Antibody Fv variants against a RecG C-terminal domain-containing protein

Target sequence: MAESHVVSGLIAKRAEMAGLIDHHKKELSRIAGDLAHVDATIKLFAPEINLRTMHVKAHRQRNQFFRPGECQRLVLEDFRAADGAALSSRQIADQLASKKGLGADMTVQMQKNALAVLHRLEKVGMVVPAGRDGQAQTWKLV

Starting antibody Fv: VH: QVQLVQSGAEVKKPGASVKVSCKAFGYTFTNYRMHWVRQAPGQGLEWVGWIDPDDGRTRYAQKFQGRVTMTRDTSISTAYMELSRLRSDDTAVYYCARFSVTPASGFASWGQGTMVTVSS VL: DIQMTQSPSSVSASVGDRVTIACQASQYSKYGVNWYQQRPGKAPQLLIYAADRLQSGVPSRFSGSGSGTDFTLTINSLQPEDFATYYCQQRLDGVYTFGGGTKLEIK

Modelled complex:
């Protein structure tokens, strides 16, 4: 009984991991194809450019802990739950870590994620800077 | 280190008004709503309402609508609650409280309370 | 406004006992329920937030549980300092409501 449940669970986990690997292989192949097309176009217009030495822009990815759009949704939920209070990036980070079941050791990473979202939301006018809490900048939902 | 300091006890006659103050220390006053909660002797806690010190917007419990007015003075970080047309059953301790939202979501900071006695 | 029904209104118990206090809300709130302790002559103190999370500094003998509209506070080894009145509290749509309270008396 217990061994049967363990094997069943391991088989299910294997299927999940295999599917995830297949997904990433497909995405890698697609991006590689797009890059090859871009490179070919560059060569057409500027054959003297050395593609080997070109700058590679760091990929700005959302944290490995969030699905697409999830971090922004959770930050907005934090503001709605704040019921009119201003929040710092640290307060938002603590809430993100709590909601994702992460330990306090992940707070620095969560603060980076929170700041990125806060700056995007400020740029589009969904949050505004508020008064400081000590030296910490805070924001409020519009 | 958040501290809320309230004005002293008041004795009033029925039909009068009372205005209680709550001075905030240790945080940015305009960043948090200030709540008022009262407690009649031997009775439970009763939420009265809140004020947003940033814009002065208020929300009152239905029971107090029309009799309570909440105001603030941001220059001295002070919130006020005024209750009019007092009755004997308004005799209570009146608390100000700040609702915290991270990490704990609740009334974590309270004033010391202001006793208001309404008697003929 | 939300209605909060708290039971029992009072309970007598001995040191070391397990005590359970119930709270029922008239409406669902995704924020759950908070629990407060009030000792005689003092302002309330937050014990439990979001139904089951312990406030910093609160002894582990206190626990909260429940979901939807039904919540409980449990004290698992009653101590003399736990003699107090306990309140549940909910918020929804900018409105806040306390339960009627439960007075815990030491036998």
């Amino acid at each position: 009984m217990a061994e049967s449940h363990v094997v069943s669970g391991l088989i299910a986990k294997r299927a999940e991991m295999a599917g995830l690997i297949d997904h990433h292989k497909k995405e890698l192949s697609r991006i590689a194809g797009d890059l090859a097309h871009v490179d070919a176009t560059i060569k057409l217009f500027a054959p003297e450019i050395n593609l080997r030495t070109m700058h590679v822009k760091a990929h700005r990815q959302r944290n490995q802990f969030f699905r697409p759009g999830e971090c922004q949704r959770l930050v907005l939920e934090d503001f709605r739950a704040a019921d009119g209070a201003a929040l710092s990036s640290r307060q938002i980070a603590d809430q993100l870590a709590s909601k994702k079941g992460l330990g306090a050791d992940m707070t620095v990473q969560m603060q980076k994620n929170a700041l990125a979202v806060l700056h995007r939301l400020e740029k589009v006018g969904m949050v505004v800077p508020a008064g400081r809490d000590g030296q910490a900048q805070t924001w409020k939902l519009v | 280190q958040v501290q809320l300091v309230q004005s002293g006890a008041e004795v009033k006659k029925p039909g009068a008004s009372v205005k209680v103050s709550c001075k905030a220390f240790g945080y940015t006053f305009t960043n948090y709503r200030m709540h008022w909660v009262r407690q009649a002797p031997g009775q439970g806690l009763e939420w009265v309402g809140w004020i947003d010190p940033d814009d002065g917007r208020t929300r009152y419990a239905q029971k107090f609508q029309g009799r309570v007015t909440m105001t603030r003075d941001t220059s001295i970080s002070t919130a006020y609650m005024e209750l009019s047309r007092l009755r004997s059953d308004d005799t209570a301790v009146y608390y100000c409280a700040r609702f915290s939202v991270t990490p704990a979501s609740g009334f974590a900071s309270w004033g010391q309370g202001t006793m208001v006695t309404v008697s003929s | 406004d939300i209605q909060m029904t708290q039971s029992p209104s009072s309970v007598s118990a001995s040191v070391g006992d397990r005590v359970t206090i119930a709270c029922q809300a008239s409406q669902y709130s995704k924020y759950g329920v908070n629990w407060y302790q009030q000792r005689p002559g003092k302002a309330p103190q937050l014990l439990i937030y979001a139904a089951d999370r312990l406030q910093s500094g609160v002894p582990s003998r206190f626990s909260g549980s429940g979901s939807g509209t039904d919540f409980t506070l449990t004290i698992n080894s009653l101590q003399p300092e736990d003699f107090a009145t306990y309140y549940c509290q909910q918020r929804l749509d900018g409105v806040y409501t306390f339960g009627g309270g439960t007075k815990l008396e030491i036998k």

The target is an ATP-dependent DNA helicase RecG C-terminal domain-containing protein from Pseudomonadota, or possibly one domain of it. Antibody residues carry the prefix H: for the heavy chain or L: for the light chain, and target residues have no prefix. Numbering is sequential along each chain. Every structure and outcome described here is computed, and none is measured.

The site centers on a target loop running from Asp83 to Leu87, just after a helix that ends in Ala81 and Ala82. In the starting model, H:Arg33 and L:Tyr96 bond to Asp83, L:Tyr31 lies against Ala81, and CDR-H3 reaches Gln91 and Gln95 on the next helix. CDR-H1 links Ala86 to a second loop around Gly131, while H:Asp52 and H:Asp54 form salt bridges with Lys140 on a strand.

The first mutant, L:G94S in CDR-L3, is computed to be favorable. The glycine only grazes Asp83, whereas the serine forms a hydrogen bond with it. A small hydroxyl suits a carboxylate that loses water as the antibody covers it, which probably explains the gain. This mutant becomes the best design so far.

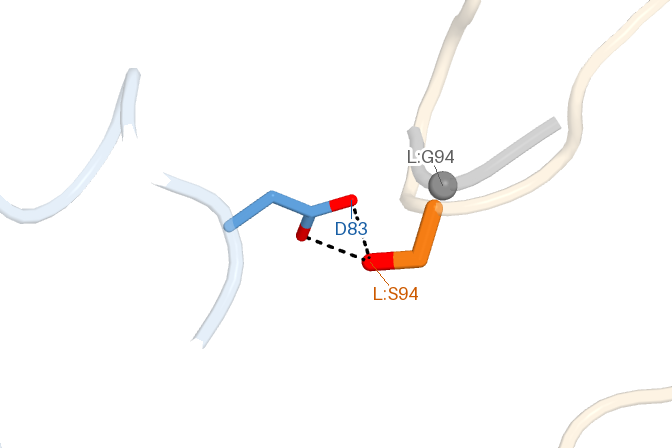
L:G94S beside target Asp83, with the old side chain in gray, the new one in orange and target residues in blue. Only one of the repeated predictions is pictured each time, with dashes for its possible hydrogen bonds; the text goes by what most predictions agree on, which may be fewer bonds.

L:Y31N in CDR-L1 is predicted to be harmful. The tyrosine rests against Ala81, but the shorter, more polar asparagine hardly reaches Arg80 or Ala81. Heavy-chain contacts also shift, with H:His35 gaining a hydrogen bond to Asp83 and H:Arg33 losing its bond to that residue's backbone. The ring seems to provide useful cover for the helix end, and L:Tyr31 stays.

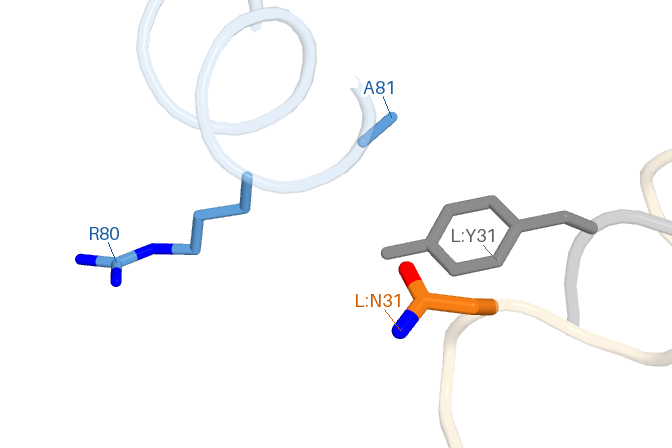
L:Y31N with target Arg80 and Ala81.

Together, H:D54Q in CDR-H2 and H:T102N in CDR-H3 are predicted to be harmless but bring no gain. H:Gln54 replaces the salt bridge to Lys140 with a hydrogen bond and packing. H:Asn102 still lies against Gln91 and Gln95, though its hydrogen bond goes to Gln95 instead of Gln91. Both positions appear to accept another polar side chain, unless opposing effects cancel. Neither substitution is kept.

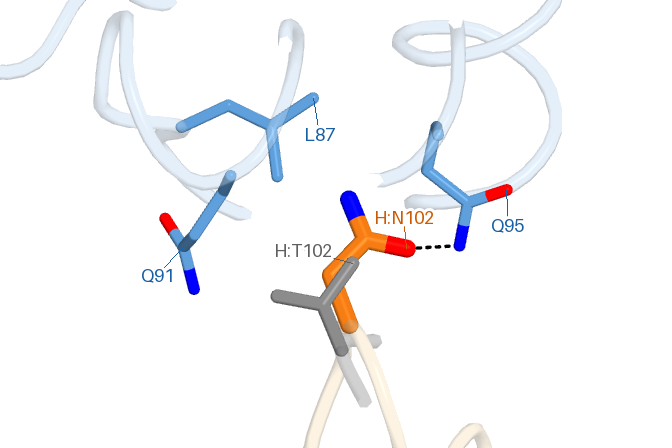
H:T102N with target Leu87, Gln91 and Gln95.

Combining H:N31F in CDR-H1 with L:R53S in CDR-L2 gives a predicted loss. H:Phe31 keeps the backbone hydrogen bond to Ala86 and leans on Arg132, Asp133 and Thr138, but its ring cannot make the asparagine's hydrogen bonds to Thr138 and the Gly131 backbone. H:Thr28 also lets go of Gly131 and Arg132. The light-chain substitution removes only a faint contact with Ser98, so H:N31F is the likelier cause, although the pair cannot establish that. Both are dropped.

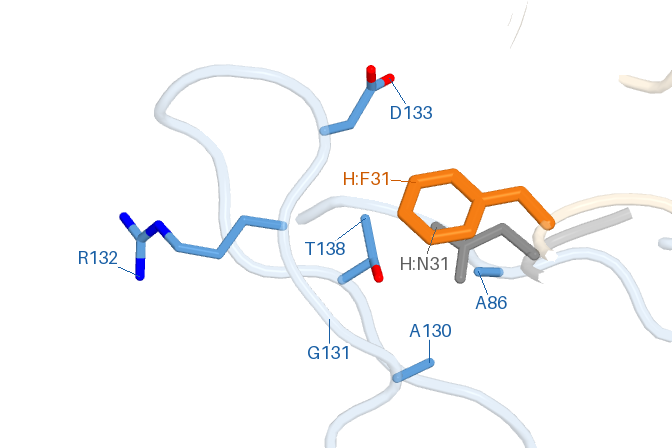
H:N31F with target Ala86, Ala130 to Asp133, and Thr138.

H:T30V in CDR-H1 with H:V101G in CDR-H3 is predicted to be helpful. H:Val30 gives up the threonine's marginal contact with Lys140, and H:Gly101 only skims Ala82 and Ala85, where the valine packed. New contacts form nearby: H:Phe99 meets Asp83, H:Thr102 trades packing against Gln95 for Leu87, and H:Ser105 bonds to the Ala81 backbone. Glycine may let CDR-H3 settle more comfortably, but neither substitution is tested alone. Both enter the best design so far.

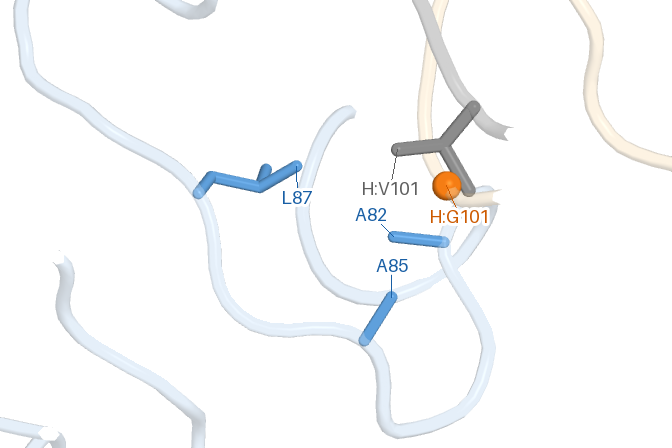
H:V101G with target Ala82, Ala85 and Leu87.

H:F99Y in CDR-H3 is computed to be unfavorable. The phenylalanine sits against Asp83, while the tyrosine makes no lasting contact with the target. Its added hydroxyl may be hard to accommodate among the side chains already gathered around the aspartate. The substitution is not carried forward.

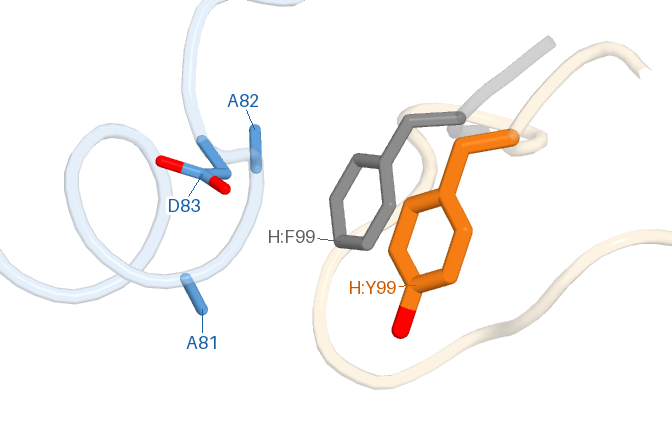
H:F99Y with target Ala81, Ala82 and Asp83.

The mutant carrying H:N31D and H:G101A shows a large predicted loss. H:Asp31 holds on to Ala86 but loses Gly131 and Thr138. Aspartate has nearly the shape of asparagine, yet it lacks the amide group that can donate a hydrogen bond to a backbone carbonyl. H:Ala101 adds packing against Ala82, while H:Thr102 leaves Leu87. Either the missing donor or the reshaped CDR-H3 could be responsible, and both substitutions are discarded.

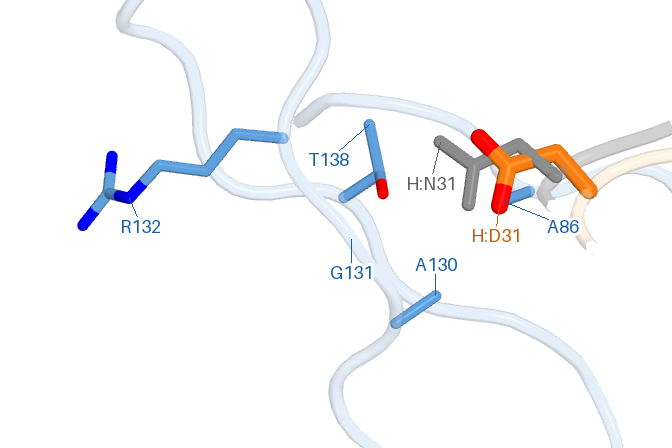
H:N31D with target Ala86, Ala130 to Arg132, and Thr138.

H:F99L brings a predicted gain. The leucine only brushes Ala82 and Asp83, so its own contacts do not explain the result. Further along the loop, H:Pro103 now packs against Asp78, Ala81 and Leu87, while H:Thr102 loses its packing and H:Ser105 its bond to Ala81. Given the result with tyrosine, a smaller nonpolar residue here plausibly gives the loop room to seat its proline. H:Leu99 joins the best design so far.

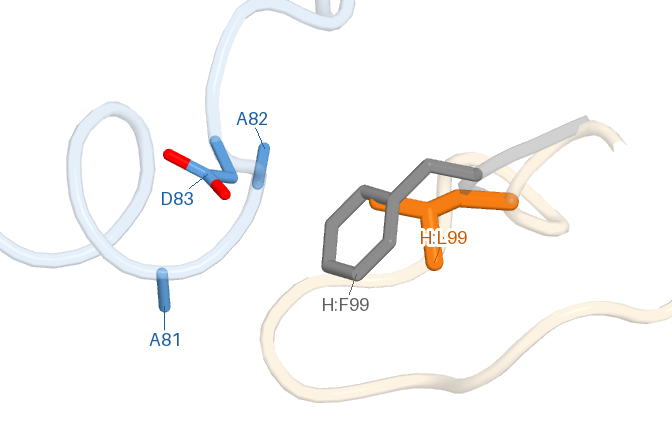
H:F99L with target Ala81, Ala82 and Asp83.

H:R33H in CDR-H1 with H:A104W in CDR-H3 is predicted to be very harmful. Before the change, H:Arg33 forms a salt bridge with Asp83, bonds to its backbone and lies against Gly84, while H:Ala104 shares a backbone hydrogen bond with Ala81. The mutant cannot be placed reliably on the target, so its contacts are unknown. Lost charge and added bulk are both plausible causes. Neither substitution is kept.

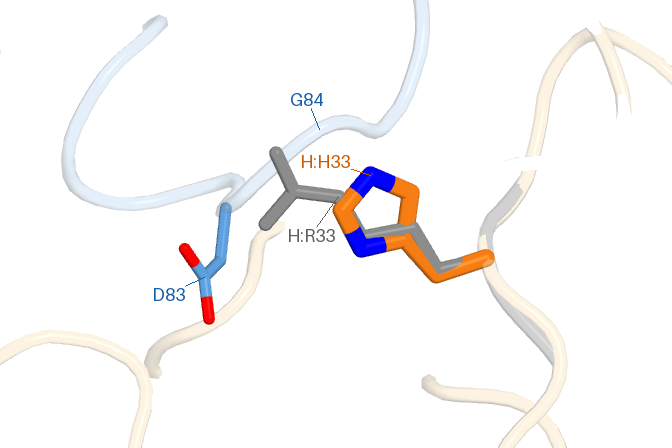
H:R33H with target Asp83 and Gly84, with the mutant laid onto the earlier design's pose.

H:Y32H in CDR-H1 is computed to be about neutral. The tyrosine packs against Ala85, and the smaller histidine touches it only lightly. Close packing on that alanine therefore seems dispensable, at least while a ring occupies the position. The best design so far is unchanged.

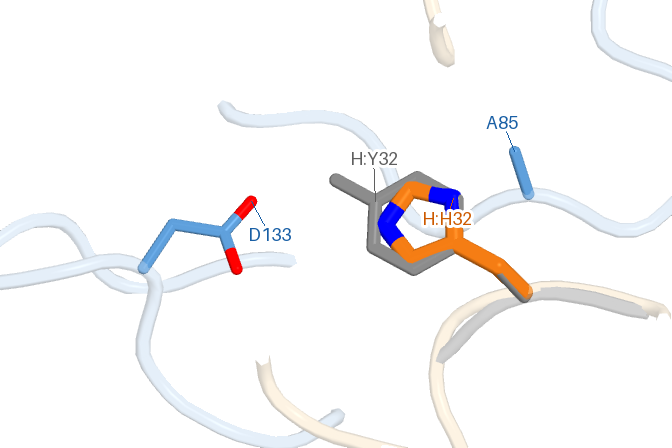
H:Y32H with target Ala85 and Asp133.

The neighboring CDR-H3 substitutions H:P103L and H:A104L produce a large predicted loss. H:Leu103 retains the proline's contacts with Asp78, Leu87 and Gln95 but not with Ala81, and H:Leu104 loses the backbone hydrogen bond to Ala81. The loop may need proline's rigidity, a small neighbor, or both to approach the helix end closely. This pair is set aside.

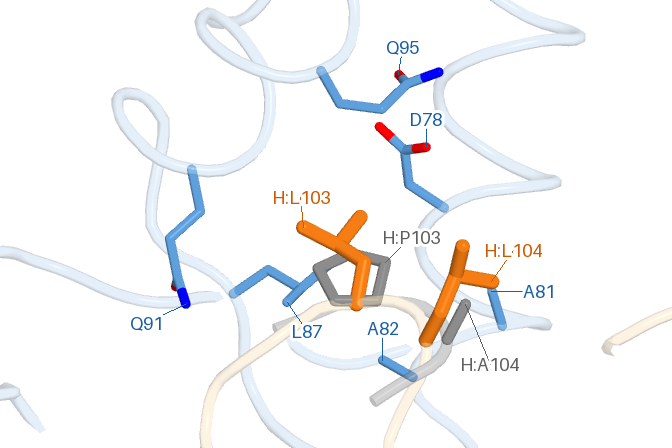
H:P103L and H:A104L with target Asp78, Ala81, Ala82, Leu87, Gln91 and Gln95.

L:Y31G is computed to be strongly unfavorable. In the best design so far, the tyrosine covers Ala81 and also forms a hydrogen bond with Glu77. With glycine, the model finds no dependable arrangement of the complex. As with asparagine, the result suggests that this position needs a side chain large enough to lie across the helix. The tyrosine is retained.

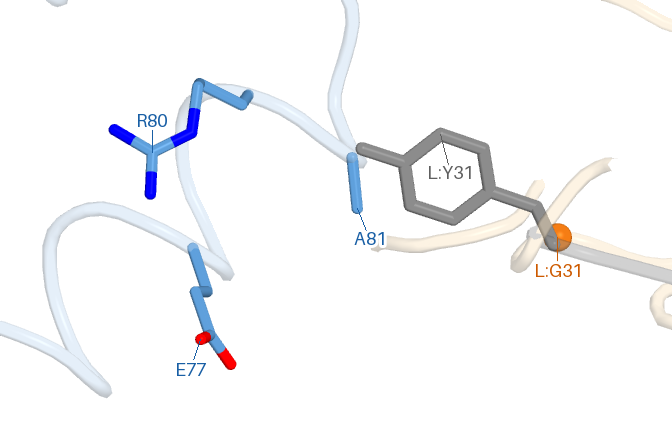
L:Y31G with target Glu77, Arg80 and Ala81.

For H:Y32G, the predicted loss is large. The glycine only grazes Gly84 and Ala85, and its neighbors shift: H:Thr28 and H:Asn31 both lose Gly131, with the asparagine turning to Ala130. Since histidine is tolerated despite little contact with Ala85, the ring probably matters more for shaping CDR-H1 than for touching the target. The substitution is dropped.

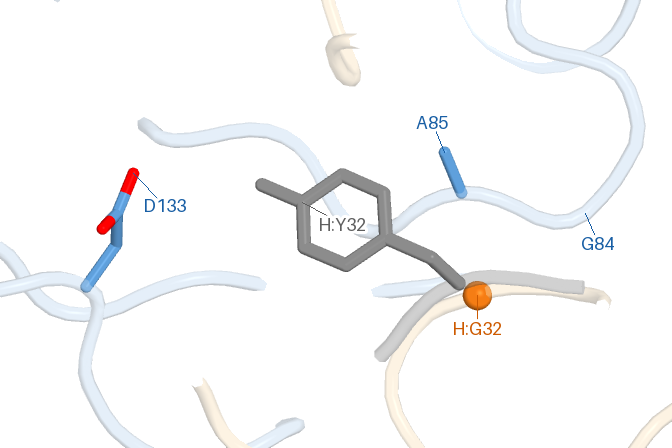
H:Y32G with target Gly84, Ala85 and Asp133.

Pairing H:Y32H with H:A104G is computed to be favorable. H:His32 again makes only light contact with Ala85, and H:Gly104 keeps the alanine's backbone hydrogen bond to Ala81. Because H:Y32H alone is neutral in the same background, the gain points to H:A104G, by itself or together with the histidine. The contacts do not show why, though glycine may allow that bond with less strain. Both substitutions pass into the best design so far.

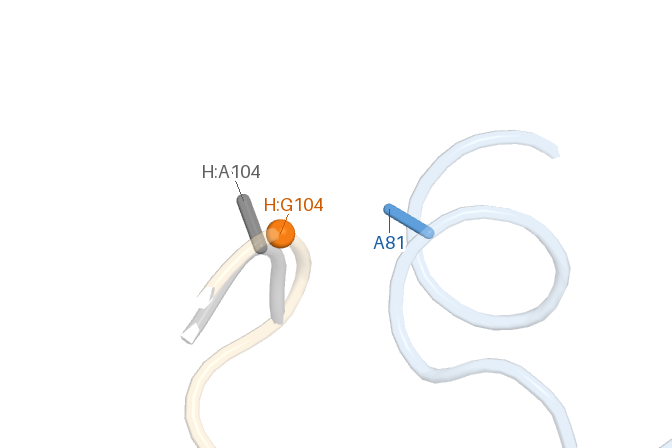
H:A104G with target Ala81.

On its own, H:R33H is predicted to be harmful. The histidine preserves the hydrogen bond to the Asp83 backbone and the contact with Gly84, but it loses the salt bridge and packing with Asp83. Being shorter and mostly uncharged, it is probably a poor substitute for arginine beside this carboxylate. H:Arg33 stays.

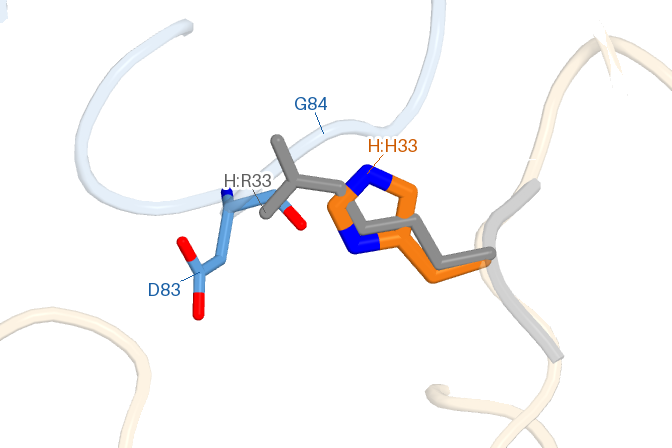
H:R33H with target Asp83 and Gly84.

H:R33W leads to a large predicted loss. It removes the arginine that holds Asp83 and Gly84, and no trustworthy model of the complex emerges. Tryptophan offers no positive charge, and its broad, rigid ring may also crowd a space that histidine can still fit. The substitution is not adopted.

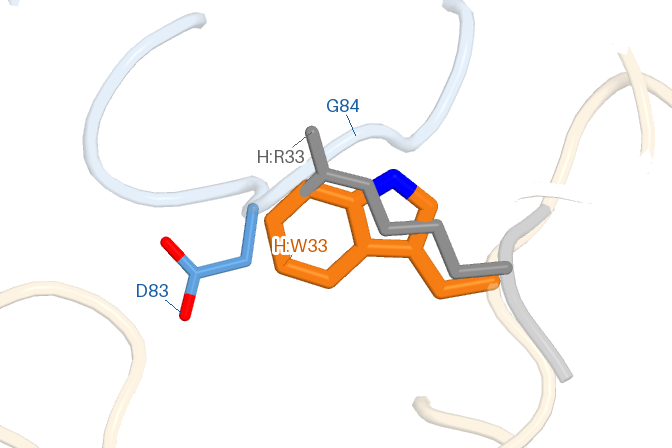
H:R33W with target Asp83 and Gly84.

The best design overall carries H:T30V, H:Y32H, H:F99L, H:V101G, H:A104G and L:G94S. It represents a large predicted gain over the start, and its interface is modelled with confidence.

Final antibody Fv: VH: QVQLVQSGAEVKKPGASVKVSCKAFGYTFVNHRMHWVRQAPGQGLEWVGWIDPDDGRTRYAQKFQGRVTMTRDTSISTAYMELSRLRSDDTAVYYCARLSGTPGSGFASWGQGTMVTVSS VL: DIQMTQSPSSVSASVGDRVTIACQASQYSKYGVNWYQQRPGKAPQLLIYAADRLQSGVPSRFSGSGSGTDFTLTINSLQPEDFATYYCQQRLDSVYTFGGGTKLEIK

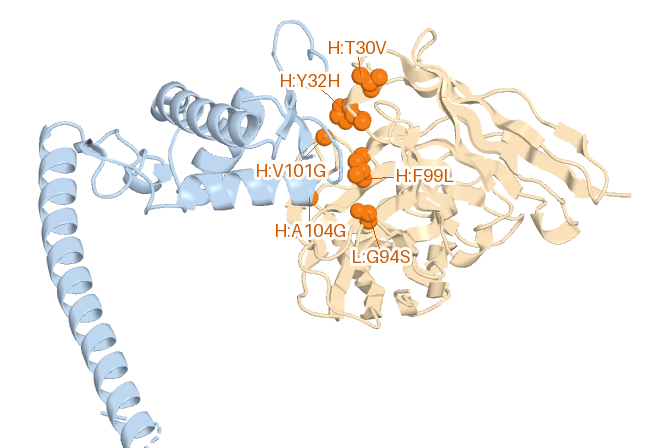
The whole final complex, with the target in pale blue, the antibody in pale orange and the side chains that differ from the start as orange spheres.

The predictions favor a binder that surrounds Asp83 with positive charge and hydrogen-bond donors. H:Arg33 and L:Arg91 supply the salt bridges, while L:Ser94 and L:Tyr96 add hydroxyls. At the helix end around Ala81, they favor the large ring of L:Tyr31 and a compact CDR-H3, with H:Pro103 against Asp78, Ala81, Leu87 and Gln95, and H:Gly104 bonding through its backbone. Behind these contacts, leucine at H:99 does better than either aromatic residue tried, and glycine at H:101 belongs to a favorable pair.

Across the site, the amide of H:Asn31 holds Gly131 and Thr138 while its backbone pairs with Ala86, flanked by H:Thr28 and a ring at H:32. H:Asp52 and H:Asp54 meet Lys140, although a neutral polar residue appears acceptable at H:54. The predictions argue against replacing H:Arg33 with a ring, shortening L:Tyr31, or putting glycine at H:32 or tyrosine at H:99. On the less direct evidence of paired substitutions, they also disfavor losing the amide at H:31 and adding bulk at H:103 and H:104.